The target is the archaeal small ribosomal subunit protein eS6.

Target sequence: MSANSRSRCNMAEFKTIISDPKSRKAFNHALSESDSSALIGRSIGDEIDGIFVNLPGYRLQITGGSDGSGVPMRPGLPGGRRQRMLLSHSTGFRPQRPGQRKRKMVRGQDLGPEVSQLNLKIIEYGPKPVEELLGAEG

Starting antibody Fv, with heavy chain (HC) and light chain (LC) each numbered sequentially: VH: QVQLVQSGAEVKKPGASVKVSCKAFGYTSIDYYIHWVRQAPGQGLEWVGWINLKNGETNYAQKFQGRVTMTRDTSISTAYMELSRLRSDDTAVYYCARHEPGTPYFDIWGQGTMVTVSS VL: DIQMTQSPSSVSASVGDRVTIACRASESISLFLNWYQQRPGKAPQLLIYAASILHSGVPSRFSGSGSGTDFTLTINSLQPEDFATYYCQQFNPNSVTFGGGTKLEIK

Co-folded model of the target and the binder:
């Protein structure tokens, strides 16, 4: 079995949530395998061209995401693999007392084919309104 | 400001192999793909495949499966394309081109490397 | 593989003319269509991406249109430096295909 077959057999299909700061609305948009594969190699904080989310002329920033098991991506954590980390405060954990920490499964900040949900924020607008391109807020 | 600089022209006999290099200058990240595209004399452009410079994954056009190997050395920001069992119809200029994930195009091209295969 | 067909294969035109080059995909590629310009002896350069968006530094006399399977590149008021070969490209991260090219000759 070649390394290439493993890479090509992992078929990413991201479900995106697109935040529009101007309108203060969010939009759901599922990506095809092809559009999802084009984003592999980006990380939380990186920009992507809007064509991949049917927003030609836009630019968006990756703000977060999770894999198919619901494990969240963590900004600043290198790589794309799961690991347990001792956390003091994060999404899904609030300390009950000062200094309390809990081990949580997290995923690195790099996009991989295992990611299922991707959170995006519009940072540059194109010529057509978001509502025209993606339809009404979901 | 970013440049891709390729190795010099090569002359090879049929059945030999050739390895072309593509070194990036002016860009410190390795978070991109290098695509290889060839152009036979007087002909159009033909995609050969890509390598992800960050992780080493490759994807080759079906026509080149089994004859092409792409590698990289991240310490010197350099990608390589090796084509084996050369034939006279492999004579072409071989270009490398940069593709950043999340964009739909090749933004920077190398100057090209002429590979001539003659008996 | 997606086949990209360009027409015409060559065109002769005068400075100041409007030139239109067509590109057809064998199946829908949405807006994932790029145009490259290649001057003689030089590497290709990105001209237009996403069917209609001009790359940075590209003169406004260039424009692109289309979606799905049928795309056009238009050059308004042709200039001597526009003598080149033009290629359309469908972009799919797993497979890339170029059109056969259109050679633009200026009289």
């Amino acid at each position: 079995m070649s390394a290439n077959s493993r890479s090509r057999c992992n078929m990413a299909e991201f479900k995106t949530i697109i935040s529009d700061p101007k309108s203060r609305k969010a939009f759901n948009h599922a990506l095809s395998e092809s559009d999802s594969s084009a984003l592999i190699g980006r990380s939380i904080g990186d920009e992507i061209d809007g064509i991949f989310v049917n927003l030609p002329g836009y630019r968006l920033q990756i703000t977060g995401g999770s894999d198919g098991s619901g494990v969240p991506m963590r900004p600043g954590l290198p790589g794309g693999r799961r690991q347990r980390m001792l956390l003091s405060h994060s999404t899904g954990f609030r300390p009950q007392r000062p200094g309390q920490r809990k081990r949580k499964m997290v995923r690195g900040q790099d996009l991989g084919p295992e990611v299922s949900q991707l959170n995006l924020k519009i940072i540059e607008y194109g010529p057509k309104p978001v509502e025209e391109l993606l339809g009404a807020e979901g | 400001q970013v440049q891709l600089v390729q190795s010099g022209a090569e002359v090879k006999k049929p059945g030999a192999s050739v390895k072309v290099s593509c070194k990036a200058f002016g860009y410190t990240s390795i978070d991109y793909y290098i695509h290889w595209v060839r152009q036979a004399p007087g002909q159009g452009l033909e995609w050969v495949g890509w390598i992800n410079l960050k992780n080493g994954e490759t994807n080759y056009a079906q026509k080149f499966q089994g004859r092409v190997t792409m590698t990289r050395d991240t310490s010197i920001s350099t990608a390589y394309m090796e084509l084996s069992r050369l034939r006279s119809d492999d004579t072409a200029v071989y270009y490398c081109a940069r593709h950043e994930p999340g964009t739909p195009y090749f933004d920077i091209w190398g100057q090209g490397t002429m590979v001539t295969v003659s008996s | 593989d997606i086949q990209m067909t360009q027409s015409p294969s060559s065109v002769s035109a005068s400075v100041g003319d409007r030139v239109t080059i067509a590109c057809r995909a064998s199946e829908s590629i949405s807006l994932f269509l790029n145009w490259y310009q290649q001057r003689p002896g030089k590497a290709p350069q990105l001209l237009i991406y996403a069917a209609s968006i001009l790359h940075s530094g590209v003169p406004s006399r260039f424009s692109g249109s289309g979606s799905g399977t049928d795309f056009t590149l238009t050059i308004n008021s042709l200039q001597p430096e526009d003598f080149a070969t033009y290629y359309c490209q469908q972009f799919n991260p797993n497979s890339v295909t170029f059109g056969g090219g259109t050679k633009l000759e200026i009289k």

All structures and binding outcomes here are computed predictions, with no measurements behind them.

The first mutant, HC T103S/P104A with LC L31I, is predicted to impair binding severely. In the starting design, HC Pro104 in CDR-H3 rests against target Asp49, Ile51 and Phe52, HC Thr103 grazes the same patch, and LC Leu31 in CDR-L1 covers target Ile51 and Pro56. Trimming two side chains and reshaping a third may loosen this largely hydrophobic fit, but the mutant cannot be placed reliably on the target. The starting design remains the incumbent, the best so far.

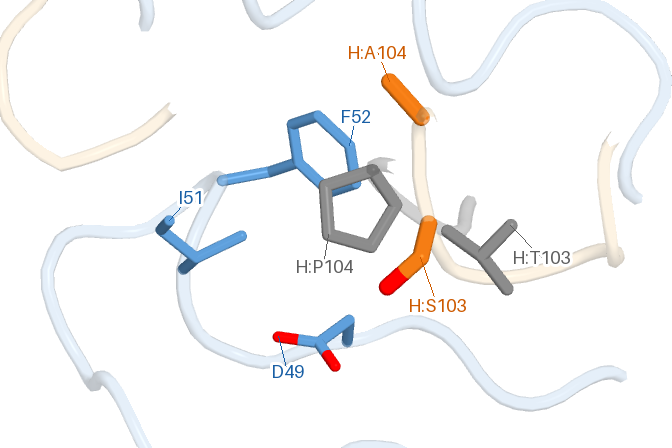
HC T103S/P104A is overlaid on the earlier pose, with old side chains gray, new ones orange, and target Asp49, Ile51 and Phe52 blue. Dashes in these pictures mark polar contacts in a single prediction; the text goes by what most predictions agree on, which may be fewer bonds.

With HC P101F/T103S, predicted affinity falls sharply. HC Pro101 in CDR-H3 lies against target Gly41 and Arg42, and its backbone hydrogen-bonds to the arginine. No dependable complex emerges for the mutant. A phenyl ring may be too bulky here, although T103S, shared with the previous mutant, could also be responsible.

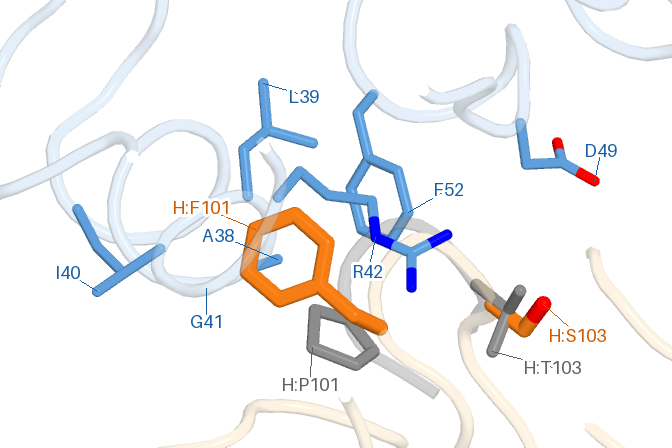
HC P101F/T103S is laid onto the earlier pose near target Gly41, Arg42, Asp49 and Phe52.

HC E57N/P101M is inferior to the incumbent by the score. Methionine preserves the proline's packing and backbone hydrogen bond, while HC position 57 in CDR-H2 has no lasting contact before or after. HC Lys54 even gains hydrogen bonds to target Ser43 and the Gly41 backbone, so the contacts do not explain the decline.

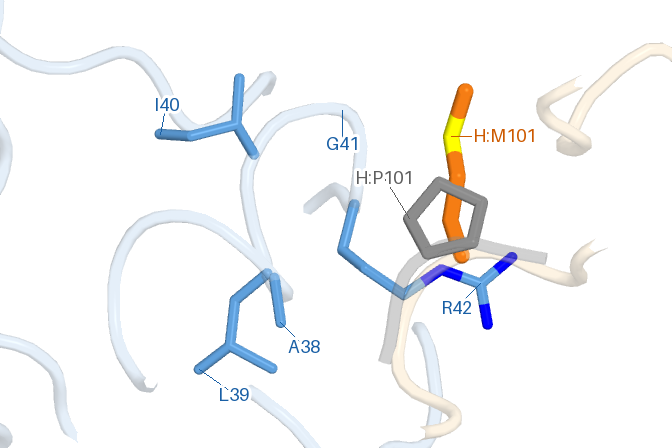
HC P101M is shown beside target Ala38 through Arg42.

The HC Y33I/E100D mutant is expected to be a much weaker binder. HC Tyr33 in CDR-H1 hydrogen-bonds to the backbone of target Ile40, which an isoleucine side chain cannot do. HC Glu100 in CDR-H3 only just reaches target Arg42, and aspartate is shorter. Either loss could matter, but the mutant's binding geometry is uncertain.

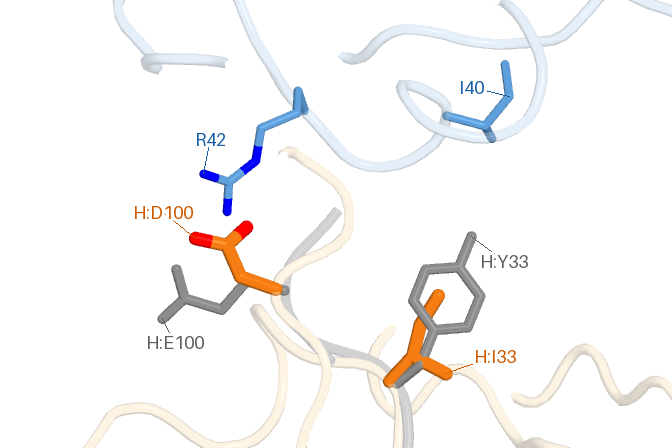
HC Y33I/E100D is superimposed on the earlier pose with target Ile40 and Arg42.

Pairing HC D31E with LC Y49L is computed to be strongly unfavorable. The original contacts are light: HC Asp31 in CDR-H1 brushes target Gly41 and Arg42, and the framework residue LC Tyr49 brushes target Asp49. They hardly account for so large an effect, and there is no trustworthy new pose to inspect.

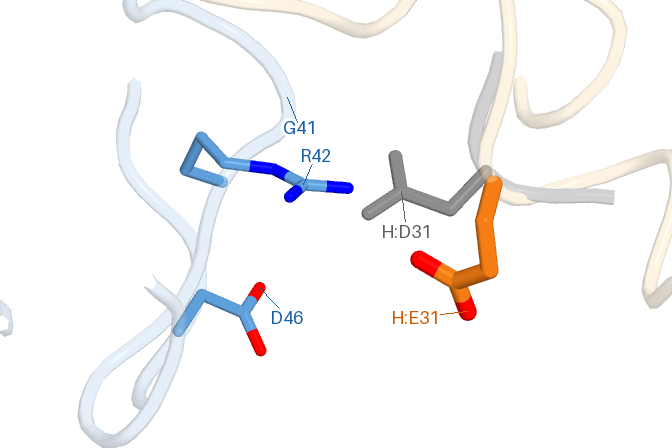
HC D31E is placed on the earlier pose near target Gly41, Arg42 and Asp46.

For HC G102N with LC L31V, predicted affinity falls steeply. HC Gly102 in CDR-H3 makes backbone-to-backbone hydrogen bonds with target Ala38 and Asp49, a close approach that probably leaves little room for a side chain. Valine also shortens the reach of LC position 31 toward target Ile51 and Pro56. The mutant finds no convincing placement, and the two effects cannot be separated.

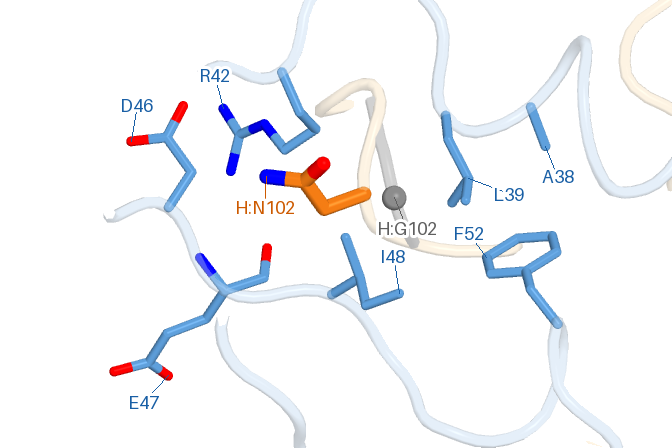
HC G102N is overlaid on the earlier pose among target residues including Ala38, Leu39, Arg42 and Ile48.

LC Y49N/P93W is far inferior by the score. LC Pro93 in CDR-L3 sits against the helical target residues Ser37 and Ala38, where tryptophan may simply be too large. The framework also loses its aromatic ring near target Asp49. Without a reliable complex, both explanations remain tentative.

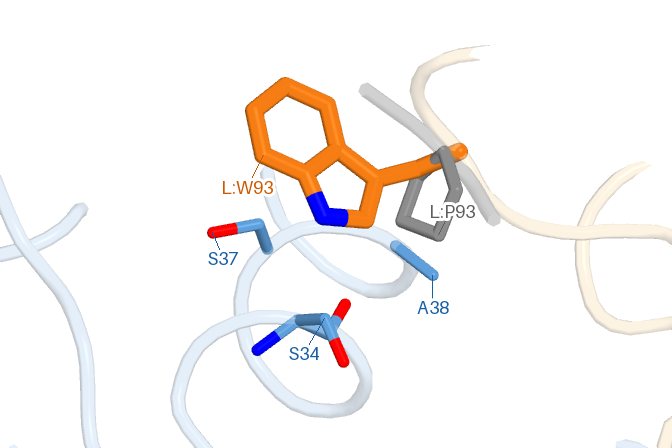
LC P93W appears with target Ser34, Ser37 and Ala38.

LC F32H/N92D is predicted to improve binding. In CDR-L1, histidine keeps the phenylalanine's packing against target Ile51 and Phe52 and adds a hydrogen bond to target Asp35. A polar ring plausibly suits this boundary between hydrophobic and acidic surface. LC Asp92 in CDR-L3 skims target Ser34 as the asparagine did, while LC Asn94 gains a hydrogen bond to target Ser37. Neither mutation is tested alone, and both pass into the new incumbent.

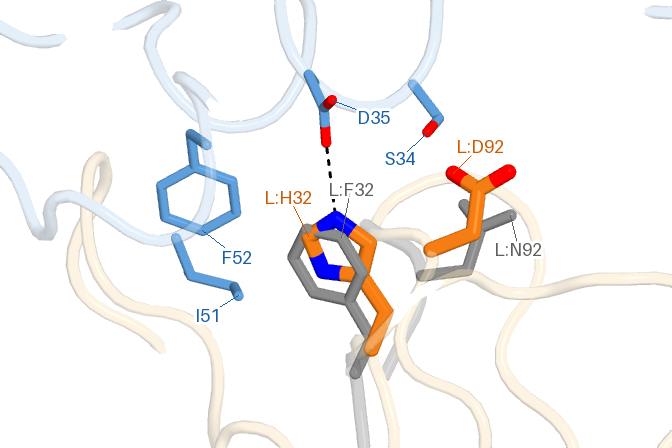
LC F32H/N92D is drawn with target Ser34, Asp35, Ile51 and Phe52.

Adding HC Y33Q/K54R and LC H32W gives what is expected to be a far weaker binder. In the incumbent, HC Tyr33 now only grazes target Ile40, HC Lys54 in CDR-H2 forms a salt bridge with target Asp110, and LC His32 bonds to target Asp35. Arginine keeps the charge and tryptophan keeps a ring donor, but their larger shapes may not fit. The mutant's position on the target is unresolved.

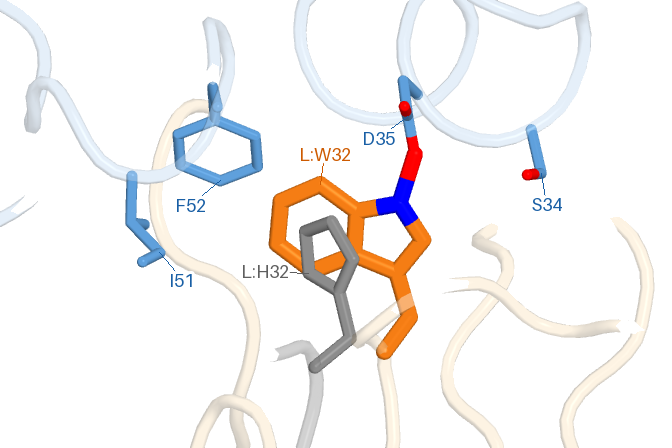
LC H32W is shown near target Ser34, Asp35, Ile51 and Phe52.

HC P104A with LC S52I is computed to be unfavorable. Alanine retains only a faint touch on target Ile51 and Phe52, whereas LC Ile52 in CDR-L2 reaches target Pro56, where serine had no steady contact. The antibody shifts, bringing HC Asp31 into a salt bridge with target Arg42 and LC Ile53 against target Pro127. However, HC Lys54 loses its salt bridge, and HC Pro101 loses its packing against target Gly41 and its backbone bond to target Arg42. These losses may outweigh the gains.

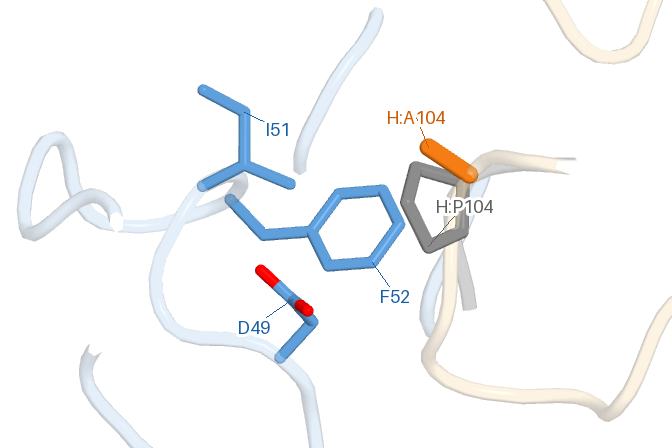
HC P104A is pictured with target Asp49, Ile51 and Phe52.

When HC I30T/P101A is introduced, predicted affinity falls. HC position 30 in CDR-H1 makes no persistent contact either way. Alanine holds on to target Arg42 but no longer covers Gly41, suggesting that it is too small. The salt bridge from HC Lys54 to target Asp110 also goes, while HC Asp31 pairs with target Arg42 and comes close to the like-charged target Asp46.

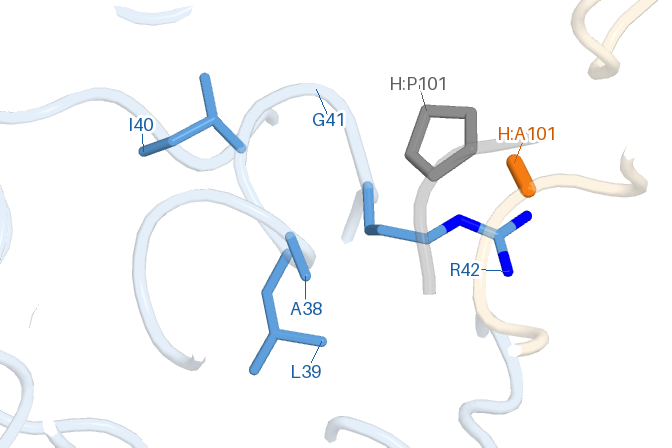
HC P101A appears alongside target Ala38 through Arg42.

HC E57N/P101L with LC P93I is superior by the score and becomes the incumbent. Leucine keeps the packing against target Gly41 and Arg42 along with the backbone bond. LC Ile93 spreads across target Ser34, Ser37 and Ala38, where the previous incumbent's proline covered only Ala38. As the pose shifts, HC Lys54 trades target Asp110 for a hydrogen bond to the target Gly41 backbone, HC Asp31 bridges to target Arg42 near Asp46, and LC Asn94 loses its bond to target Ser37. Broader coverage of the helix is an appealing explanation, but the gain belongs to the three mutations together.

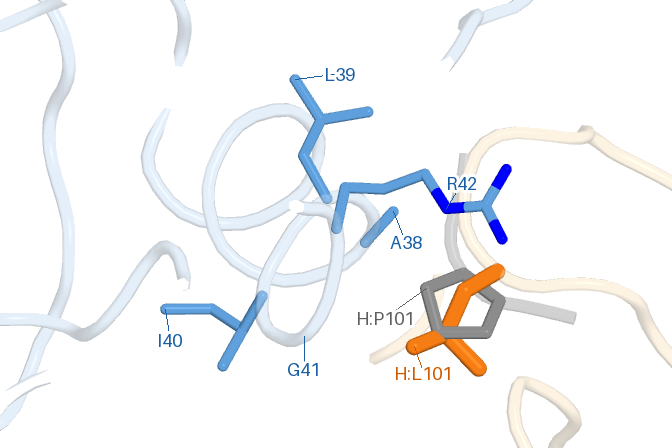
HC P101L is drawn beside target Ala38 through Arg42.

Combining HC K54R with LC A50F is predicted to impair binding greatly. HC Lys54 both bonds to and leans on target Gly41, and the small LC Ala50 in CDR-L2 already touches target Ile51. Larger side chains could crowd either site, although no credible complex is available to show it.

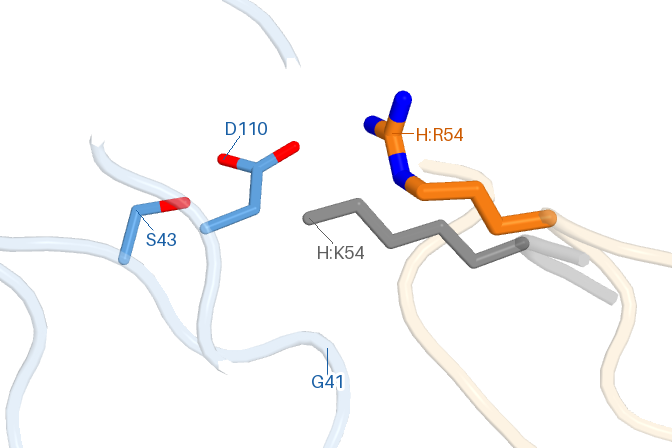
HC K54R is superimposed on the earlier pose with target Gly41, Ser43 and Asp110.

LC Y49W/D92N is computed to be highly unfavorable. LC Asp92 by now hydrogen-bonds to target Ser34, and neutral asparagine may be a poorer acceptor. Tryptophan meanwhile adds bulk where LC Tyr49 lightly meets target Asp49. The bound arrangement is uncertain, and the paired change prevents a clean test of the reversion.

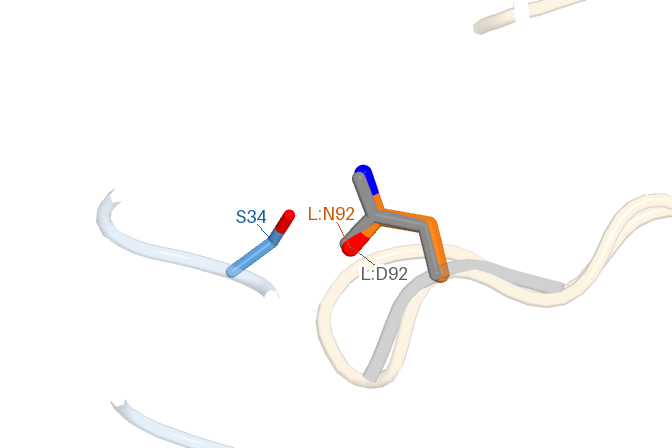
LC D92N is laid onto the earlier pose next to target Ser34.

With HC P104A and LC Y49H, predicted affinity rises, and both mutations join the incumbent. The contacts offer no clear reason: alanine exchanges the proline's packing on target Asp49, Ile51 and Phe52 for glancing contact with the latter two, and histidine skims target Asp49 just as tyrosine did. P104A also appeared in two inferior mutants, so either its effect depends on context or the accompanying mutations decide the result.

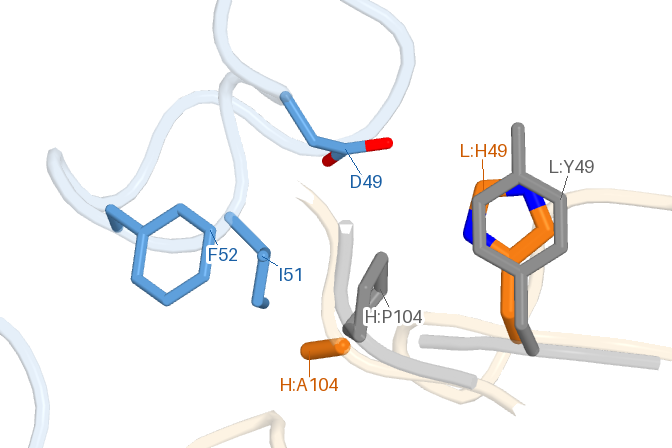
HC P104A and LC Y49H are shown with target Asp49, Ile51 and Phe52.

HC D31K with LC A50T is expected to be a much weaker binder. The charge reversal gains a salt bridge to target Asp46 but turns attraction to target Arg42 into repulsion. Threonine still contacts target Ile51, and HC Lys54 picks up target Ser43 and Asp110, yet LC Ile53 lets go of target Pro56, Gly57 and Pro127. Both the repulsion and the lost packing are plausible causes.

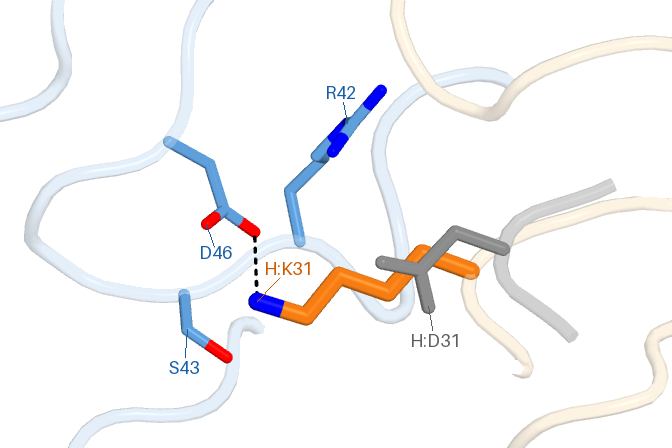
HC D31K is pictured near target Arg42, Ser43 and Asp46.

HC D31E/N59S is inferior to the incumbent by the score. Glutamate keeps both the salt bridge to target Arg42 and the proximity to target Asp46, and HC position 59 in CDR-H2 has no stable contact in either form. These unchanged contacts leave the decline unexplained.

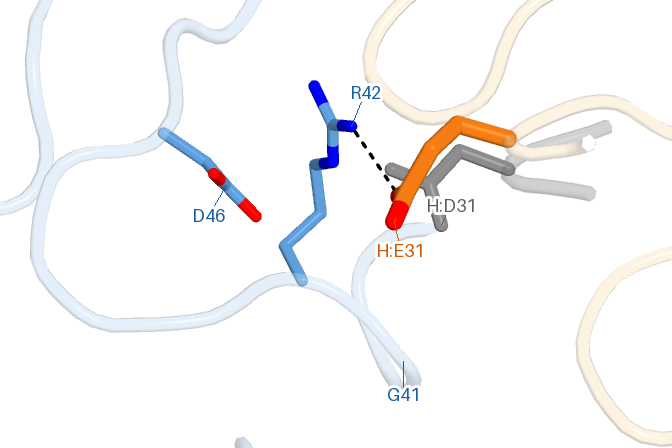
HC D31E appears with target Gly41, Arg42 and Asp46.

The best design overall therefore carries HC E57N/P101L/P104A and LC F32H/Y49H/N92D/P93I. It is predicted to bind far more strongly than the start, and its interface is modelled with confidence.

Final sequence: VH: QVQLVQSGAEVKKPGASVKVSCKAFGYTSIDYYIHWVRQAPGQGLEWVGWINLKNGNTNYAQKFQGRVTMTRDTSISTAYMELSRLRSDDTAVYYCARHELGTAYFDIWGQGTMVTVSS VL: DIQMTQSPSSVSASVGDRVTIACRASESISLHLNWYQQRPGKAPQLLIHAASILHSGVPSRFSGSGSGTDFTLTINSLQPEDFATYYCQQFDINSVTFGGGTKLEIK

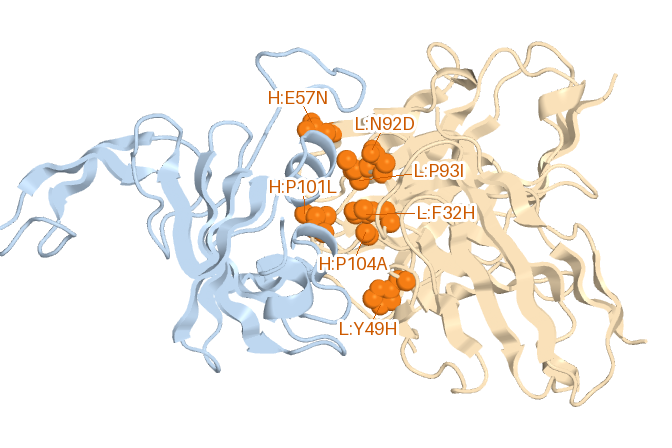
The whole final complex is shown with the target pale blue, the binder pale orange, and side chains that differ from the start as orange spheres.

The predictions favor a binder that holds the target's Gly41–Arg42 loop with its heavy chain. HC Leu101 supplies packing and a backbone hydrogen bond, HC Asp31 a short acidic partner for the arginine, and HC Lys54 a donor to the glycine backbone. Next to these, HC Gly102 bonds backbone to backbone with target Asp49, and HC Thr103 rests against it.

From the light chain, the predictions favor aliphatic cover for the target surface around Ile51, Pro56 and Pro127, provided by LC Leu31, Ala50 and Ile53. The target helix spanning Ser34 to Ala38 suits a mixture of hydrogen-bonding side chains, LC His32 and Asp92, and a branched hydrophobic one, LC Ile93.

The changes to avoid appear to be large aromatics at HC 101 or LC 50 and 93, tryptophan at LC 32 or 49, arginine at HC 54, a side chain at HC 102, and a longer or positive residue at HC 31. Because every mutant combines several mutations, each of these preferences is an inference.